User: An antibody Fv covers a surface of strands and loops on a CSD domain-containing protein from Streptomycetaceae.

Target: METGTVRWFDTRHAYGYIAPDDGGPDVAVYYDSVLAPEDDRFLHQGQRVQYDSTVQEFRPVAEHVRPLTL

Starting Fv: VH: EVQLVESGGGLVKPGGSLRLSCAASGFTLSDFHMHWVRQTPEKRLEWVATINGYEGETYFPDSVKGRFTISRDNAKNSLYLQMNSLRAEDTAVYYCARDYYDPSGRLINAMGVWGQGTTVTVSS VL: DIVMTQTPLSLSVTPGQPASISCKSSQRVVLTKTITLLNWYLQKPGQSPQLLIYYASNRASGVPDRFSGSGSGTDFTLKISRVEAEDVGVYYCMQAYEYPDTFGGGTKVEIK

This is the structural model for those sequences.
Amino acid sequence: METGTVRWFDTRHAYGYIAPDDGGPDVAVYYDSVLAPEDDRFLHQGQRVQYDSTVQEFRPVAEHVRPLTL
Amino acid sequence: EVQLVESGGGLVKPGGSLRLSCAASGFTLSDFHMHWVRQTPEKRLEWVATINGYEGETYFPDSVKGRFTISRDNAKNSLYLQMNSLRAEDTAVYYCARDYYDPSGRLINAMGVWGQGTTVTVSS
Amino acid sequence: DIVMTQTPLSLSVTPGQPASISCKSSQRVVLTKTITLLNWYLQKPGQSPQLLIYYASNRASGVPDRFSGSGSGTDFTLKISRVEAEDVGVYYCMQAYEYPDTFGGGTKVEIK
């Protein structure tokens, strides 16, 4: 269970990146992994999130991504 | 103040090369999706290149793929377009542009900030 | 490639009167129920293009409310409720749904 800040989320490609609070490599986040109603899954630059980090194809990927209400 | 200033345009012969620069101020260029768009003498607008913020993935239309490359220099806060094997149809005013974020920070996939343009003429 | 067709090519408007510009895409440019990747730009004489409308109907920051966008699927309209002298220029639609991004041919708006 990790936290971080969204760098950007590309609406067209439906993915983006999270900068981890612990300073590790940025983590990819996909639309389908965001636990929110459809319209709220397009994350925003600077948005705070909680997530589980996994590895897919040799890079970190976020799962179970939850927007934080701050 | 957010600004983009292009330079490096000029007259070049077919088959030649030219490098365009775009100096950014008021924001960190590498955090944003950046684009090159050109306007032909007939006033048609054509998308030419994109580089994504942070990761740096690049995209091109088939008309320039393999001839043009897009890059940036984070220390100089500058975007570049390297144009090789130039053709007469590459004659245009070239604009650099930053993608648009709405007030809530959503990345929109639109050209929200444009430079003034630099003119490239490809002629014998 | 998605072809964007604008009509009319030019439009001459009496100040204070409405104007309407059509943009048609060769295929649907709808990403979700709430997101249509169709943008409008204005290029005033001697200036660079500027963003007016994104997602078919949302005004970009600083754009007056006399500009409105609408449309569905493949048929889009930009309306100016009361044309002012500063609205003169060429209007372009653009789709960002799939690469390559493509623009319409432009509609010149002028005051008569």
């Amino acid at each position: 269970m990790e936290t971080g800040t969204v760098r950007w989320f590309d609406t067209r490609h439906a993915y983006g990146y999270i900068a981890p609070d612990d300073g590790g490599p940025d983590v990819a986040v996909y639309y389908d992994s965001v636990l929110a109603p459809e319209d709220d899954r397009f994350l925003h630059q600077g948005q705070r999130v909680q997530y589980d980090s996994t590895v897919q194809e040799f890079r970190p990927v976020a799962e179970h991504v939850r927007p934080l209400t701050l | 103040e957010v600004q983009l200033v292009e330079s490096g345009g000029g007259l070049v012969k077919p088959g030649g090369s030219l490098r365009l620069s775009c100096a950014a101020s008021g924001f960190t260029l590498s955090d944003f999706h950046m684009h090159w768009v050109r306007q032909t003498p007939e006033k048609r607008l054509e998308w030419v290149a994109t580089i994504n913020g942070y990761e740096g993935e690049t995209y091109f239309p088939d008309s320039v793929k393999g001839r043009f490359t897009i890059s940036r220099d984070n220390a100089k806060n500058s975007l570049y377009l390297q144009m090789n094997s130039l053709r007469a149809e590459d004659t245009a005013v070239y604009y650099c542009a930053r993608d648009y974020y709405d007030p809530s920070g959503r990345l929109i996939n639109a050209m929200g900030v444009w430079g003034q343009g630099t003119t490239v003429t490809v002629s014998s | 490639d998605i072809v964007m067709t604008q009509t009319p090519l030019s439009l001459s408007v009496t100040p204070g009167q409405p104007a309407s510009i059509s943009c048609k895409s060769s295929q649907r440019v709808v990403l979700t129920k709430t997101i249509t990747l169709l943008n409008w730009y204005l290029q005033k004489p001697g200036q660079s293009p500027q963003l007016l409308i994104y997602y078919a109907s949302n005004r970009a920051s600083g754009v007056p409310d006399r500009f409105s966008g609408s449309g569905s699927g493949t048929d889009f309209t930009l309306k100016i409720s009361r044309v002012e002298a500063e609205d003169v220029g060429v209007y372009y639609c653009m789709q960002a749904y799939e690469y390559p991004d493509t623009f319409g041919g432009g509609t010149k708006v002028e005051i008569k």

What does that surface offer?

Model: It mixes aromatic residues (Trp8, Tyr15, Phe42) with charged and polar ones (Asp10, Thr11, Arg12, His13, His44, Gln45). Target residues have no prefix, while H: and L: mark the binder's heavy and light chains, each numbered sequentially. All structures and binding outcomes here are computed, not measured.

User: What does H:Ser104Trp do?

Model: This CDR-H3 serine hydrogen-bonds to His44 through both backbone and side chain. The variant ranks lower than the start. It cannot be placed reliably on the target, so the lost hydroxyl and added bulk are only possible causes.

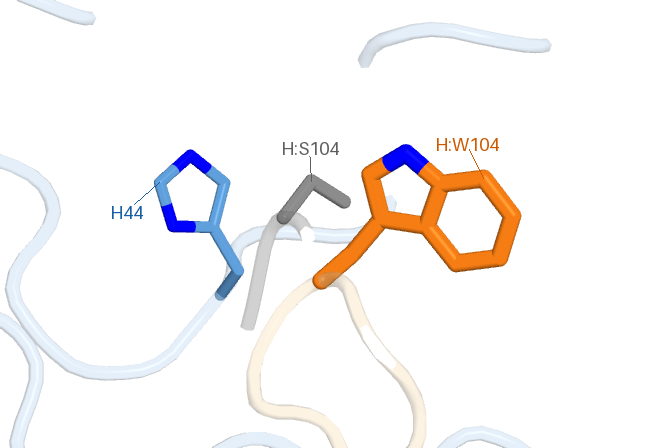
H:Ser104Trp is shown with the old side chain in gray, the new one in orange and the target's His44 in blue. Here and below, any dashes link polar atoms that lie close in one sampled model; some don't hold up in repeat predictions, and the text doesn't count them.

User: And H:Leu107Met?

Model: The leucine rests against Trp8, and its backbone hydrogen-bonds to Thr11. Predicted affinity is lower. No dependable binding geometry emerges, but flexible methionine may fit the indole less well than branched leucine.

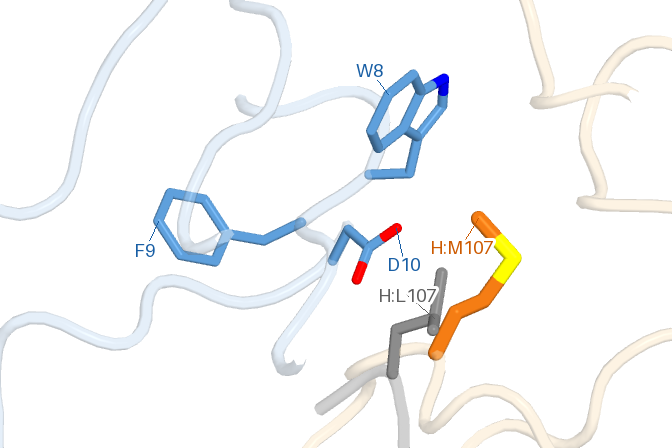
H:Leu107Met is shown with Trp8, Phe9 and Asp10.

User: What about H:Gly105Leu?

Model: The glycine forms a backbone-to-backbone hydrogen bond with Gln45. The predicted effect is negative, so the start remains the working design. The modelled placement is uncertain, though a side chain could plausibly hinder such a close approach.

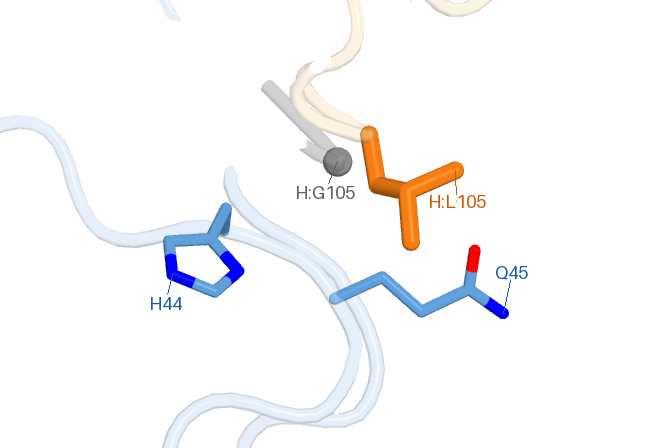
H:Gly105Leu appears with His44 and Gln45.

User: How does H:Asn52Glu + H:Ser104Trp + L:Tyr97Gln fare?

Model: H:Asn52 in CDR-H2 grazes Asp10 and Tyr15, H:Ser104 bonds to His44, and L:Tyr97 in CDR-L3 brushes Arg12. The combination ranks higher and becomes the working design.

The longer H:Glu52 lies against Trp8 and hydrogen-bonds to Tyr15, despite Asp10's nearby negative charge, while H:Glu55 gives up its bonds to Tyr15 and Tyr17. H:Trp104 and L:Gln97 make only marginal contact. Glutamate's reach may explain the gain, since the tryptophan alone ranks lower, but no variant isolates it.

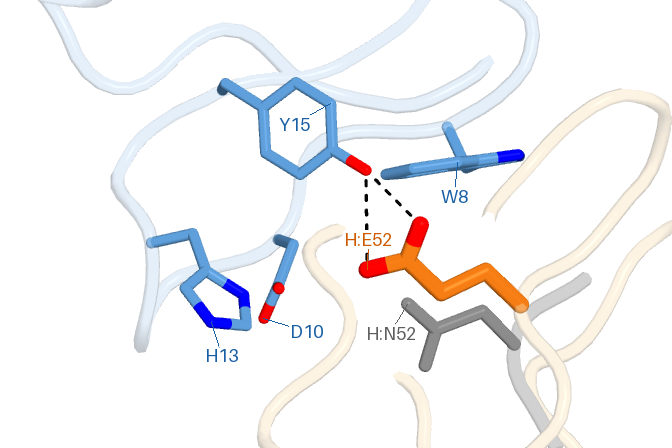
H:Asn52Glu is drawn with Trp8, Asp10, His13 and Tyr15.

User: What happens with H:Tyr101Arg?

Model: This CDR-H3 tyrosine lies against Gln45 and hydrogen-bonds to it. Predicted affinity is much lower. Arginine only skims Trp8 and Gln45. Although H:Trp104 gains contacts, H:Gly105 loses its backbone bond and H:Glu52 its aromatic packing, suggesting that the tyrosine helps seat the loops.

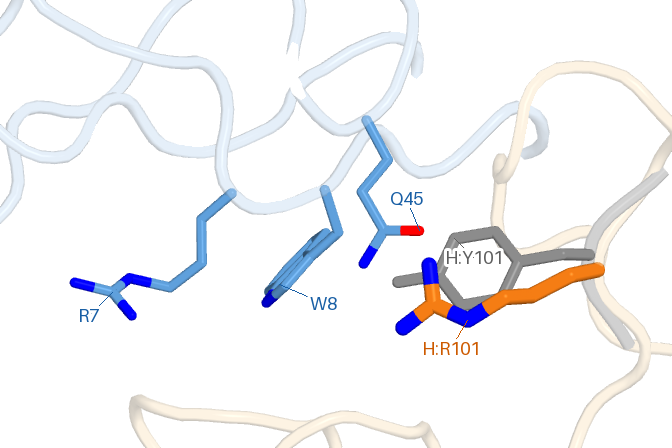
H:Tyr101Arg is shown with Arg7, Trp8 and Gln45.

User: And H:Tyr101Asn?

Model: The same tyrosine contact with Gln45 is at stake. By the model, this variant is far less likely to bind. It yields no trustworthy arrangement; asparagine can hydrogen-bond but probably lacks the ring's reach and surface.

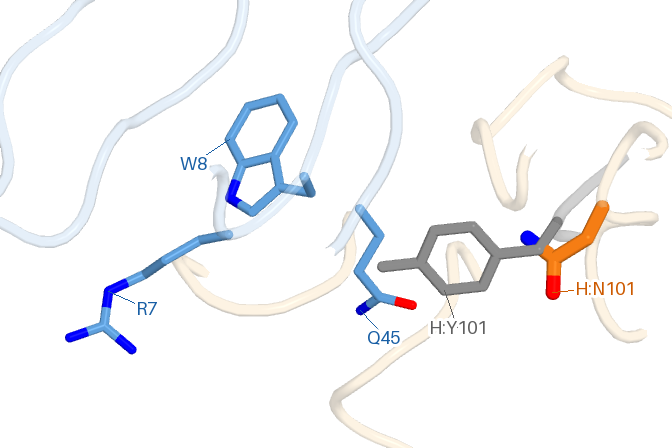
H:Tyr101Asn appears with Arg7, Trp8 and Gln45.

User: What of H:Tyr101Glu?

Model: Again the ring against Gln45 is replaced, and the variant ranks far lower. Glutamate hardly reaches Gln45, and the H:Gly105 bond disappears, though CDR-H2 picks up some contacts. Positive, neutral and negative replacements all fare poorly, which points to the ring's shape more than to charge. Tyrosine stays.

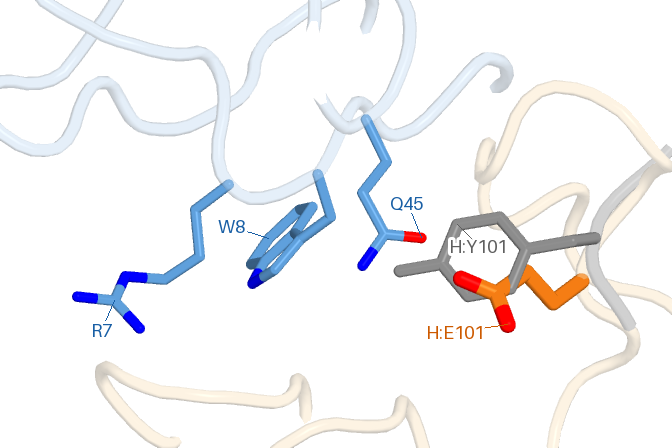
H:Tyr101Glu is drawn with Arg7, Trp8 and Gln45.

User: What does H:Gly53Pro + L:Tyr99His do?

Model: The H:Gly53 backbone hydrogen-bonds to Trp8, and L:Tyr99 in CDR-L3 leans on Arg12 and His13. The predicted effect is positive, and both are carried forward. Proline trades the bond for packing against Trp8, while L:His99 hydrogen-bonds to His13. That polar pairing may help, but the two contributions cannot be separated.

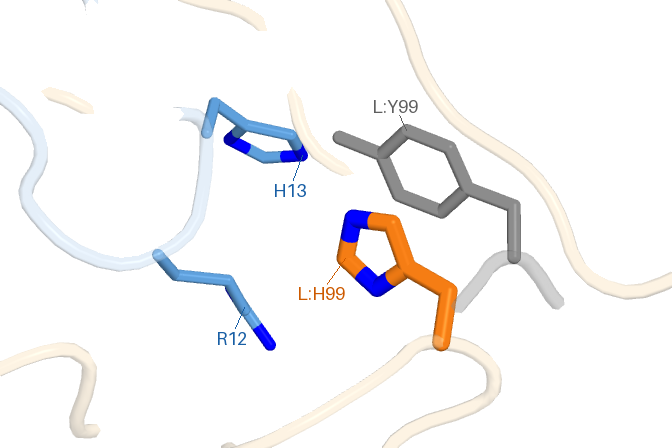
L:Tyr99His is shown with Arg12 and His13.

User: And H:Leu29Phe + H:Pro53Gly?

Model: H:Leu29 in CDR-H1 has no consistent target contact, and H:Pro53 sits against Trp8. Predicted affinity is higher, making this the working design. Glycine regains its backbone bond to Trp8, H:His33 bonds to Asp10, and H:Asp31 and H:Tyr101 bond to Gln45. H:Phe29 also stays off the target, so any contribution from it is presumably indirect, perhaps through loop support.

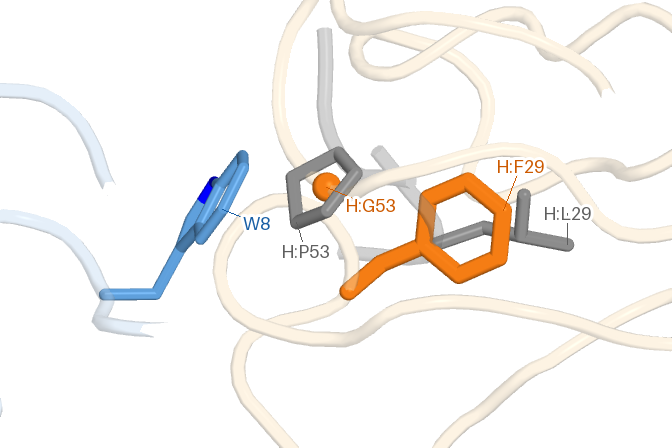
H:Leu29Phe + H:Pro53Gly appears with Trp8.

User: How about H:Gly53Trp + L:Ala96Trp?

Model: Both small residues make backbone hydrogen bonds, H:Gly53 to Trp8 and L:Ala96 to Arg12. The pair ranks far lower. The model finds no convincing fit. Crowding is a reasonable guess where backbone approaches the target so closely, and either tryptophan could be responsible.

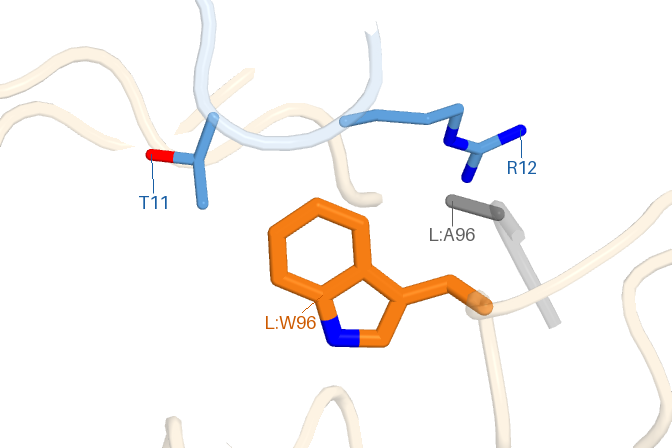
L:Ala96Trp is drawn with Thr11 and Arg12.

User: What comes of H:Tyr59Val + H:Arg106Leu?

Model: H:Tyr59 in CDR-H2 touches His13, while H:Arg106 in CDR-H3 stretches across Thr11, Phe42 and His44. The predicted effect is strongly negative. Valine loses His13, and leucine keeps Thr11 and Phe42 but exchanges His44 for Phe9. Shorter reach at either position may be the cost.

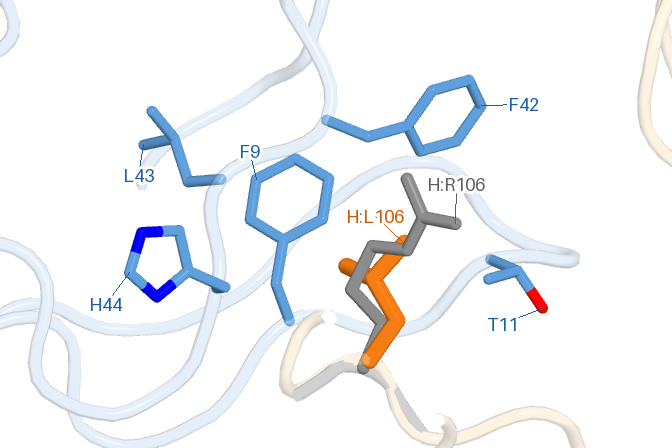
H:Arg106Leu is shown with Phe9, Thr11, Phe42, Leu43 and His44.

User: And L:Leu31Asn?

Model: This CDR-L1 leucine makes only glancing contact with Thr11 and Arg12. The variant is more likely to bind, by the model, and becomes the working design. Asparagine hydrogen-bonds to the Thr11 backbone, which leucine's side chain cannot do. Nearby, L:Thr32 leaves Phe42, while L:Lys33 settles against Tyr31 and Phe42 and forms a salt bridge with Asp32. The amide seems to anchor the loop in a more useful position.

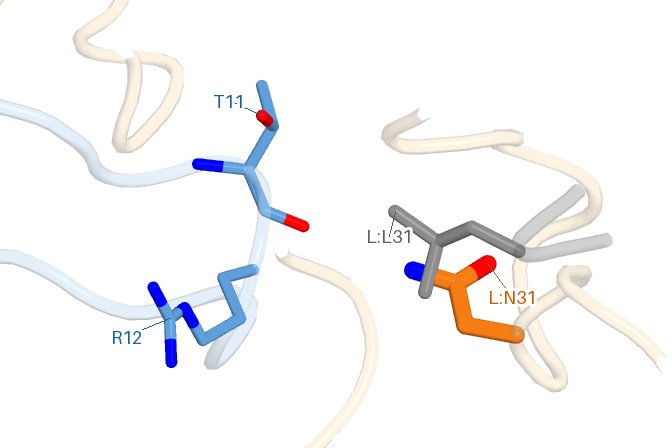
L:Leu31Asn appears with Thr11 and Arg12.

User: What about H:Glu52Asp + H:Gly53Pro?

Model: H:Glu52 contacts Trp8 and Tyr15 near Asp10, and the H:Gly53 backbone bonds to Trp8. Predicted affinity is much lower. Aspartate keeps the Tyr15 hydrogen bond but no longer packs against that residue. Proline again replaces the Trp8 bond with packing, and the bonds from H:Tyr54 to Arg7 and L:Asn31 to Thr11 vanish. Because proline also appears in a higher-ranking variant, the shorter acid or the combination may be the problem.

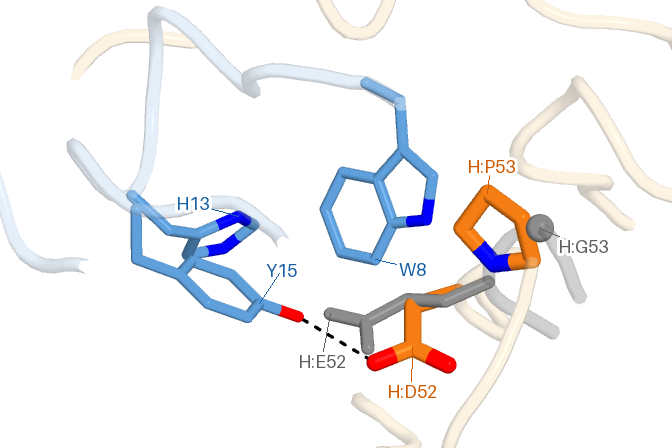
H:Glu52Asp + H:Gly53Pro is drawn with Trp8, His13 and Tyr15.

User: How does H:Arg106Ile + L:His99Asp compare?

Model: H:Arg106 spans Thr11, Phe42 and His44, and L:His99 now lies against Arg12 and hydrogen-bonds to it. This variant ranks far lower. Yet isoleucine keeps the same partners, and aspartate forms a salt bridge with Arg12. Apart from lost packing on Arg12, the contacts do little to explain the drop.

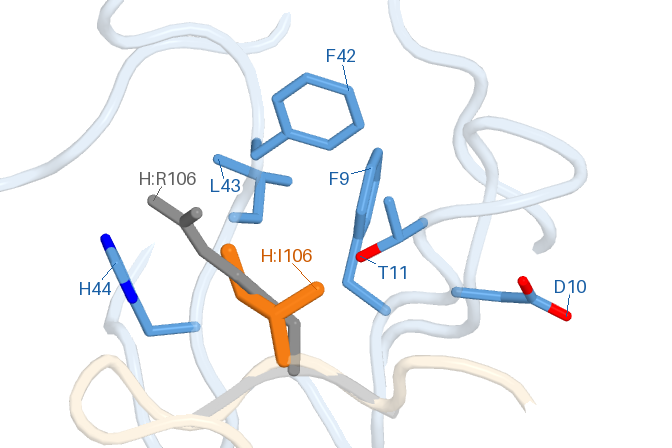
H:Arg106Ile is shown with target residues including Thr11, Phe42 and His44.

User: And H:Arg106Tyr + H:Asn109Gln + L:Lys33Leu?

Model: H:Arg106 covers that same patch, H:Asn109 bonds to Asp10 and touches Arg12, and L:Lys33 meets Tyr31, Asp32 and Phe42. The predicted effect is strongly negative. Tyrosine shifts from Thr11 to Leu43, glutamine keeps asparagine's partners, and leucine retains only Phe42. Losing the Asp32 salt bridge or the arginine could matter, but neither is tested alone.

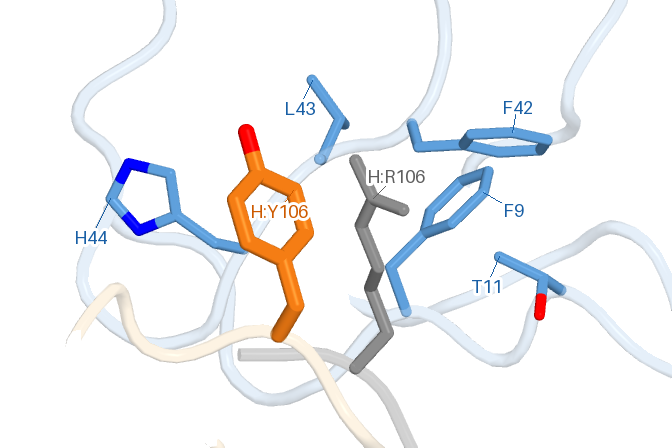
H:Arg106Tyr appears with Phe9, Thr11, Phe42, Leu43 and His44.

User: What does L:Glu98Leu do?

Model: This CDR-L3 glutamate just brushes Arg12. Predicted affinity is essentially unchanged, so the working design keeps glutamate. Leucine's contact is equally faint, suggesting that the charge here contributes little.

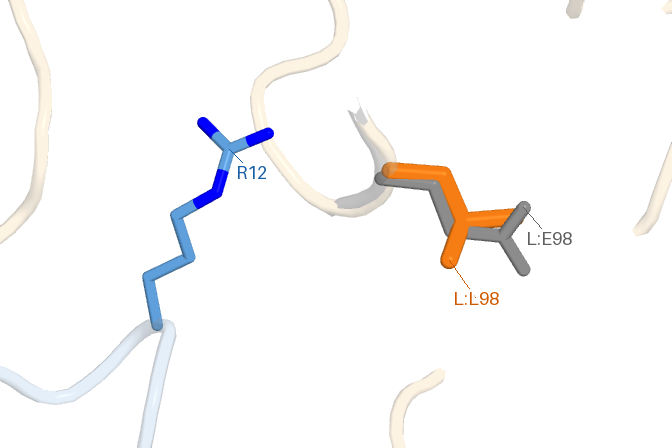
L:Glu98Leu is drawn with Arg12.

User: Which design ranks highest overall?

Model: The one carrying H:Leu29Phe + H:Asn52Glu + H:Ser104Trp + L:Leu31Asn + L:Tyr97Gln + L:Tyr99His. It ranks far higher than the start, and its interface is predicted with confidence.

Its sequence: VH: EVQLVESGGGLVKPGGSLRLSCAASGFTFSDFHMHWVRQTPEKRLEWVATIEGYEGETYFPDSVKGRFTISRDNAKNSLYLQMNSLRAEDTAVYYCARDYYDPWGRLINAMGVWGQGTTVTVSS VL: DIVMTQTPLSLSVTPGQPASISCKSSQRVVNTKTITLLNWYLQKPGQSPQLLIYYASNRASGVPDRFSGSGSGTDFTLKISRVEAEDVGVYYCMQAQEHPDTFGGGTKVEIK

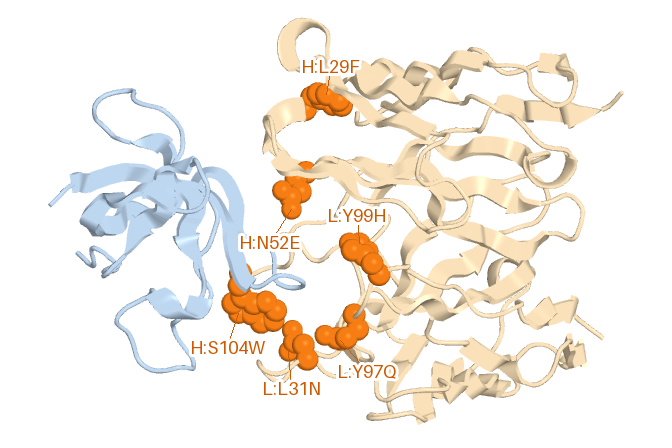
The whole final complex shows the target in pale blue, the binder in pale orange and side chains that differ from the start as orange spheres.

User: So what does this target want from a binder?

Model: The predictions favor a CDR-H3 with an aromatic H:Tyr101 against Gln45, a glycine at H:105 for backbone pairing, and a branched H:Leu107 on Trp8. In CDR-L1 they favor a small amide, L:Asn31, bonded to the Thr11 backbone. Single substitutions support each of these.

Combined substitutions more tentatively favor a long H:Glu52 reaching Trp8 and Tyr15, small residues at H:53 and L:96, and an aromatic H:Tyr59 on His13. They also support H:Arg106 spanning Thr11, Phe42 and His44, and a positive L:Lys33 beside Asp32. In the top model, H:His33 and H:Asn109 hydrogen-bond to Asp10, while L:His99 and L:Asp101 hold Arg12.

The predictions argue against adding bulk at H:105, or at H:53 and L:96 together, and against shortening side chains that span several target residues. They also caution against trusting a new salt bridge when it comes at the expense of packing.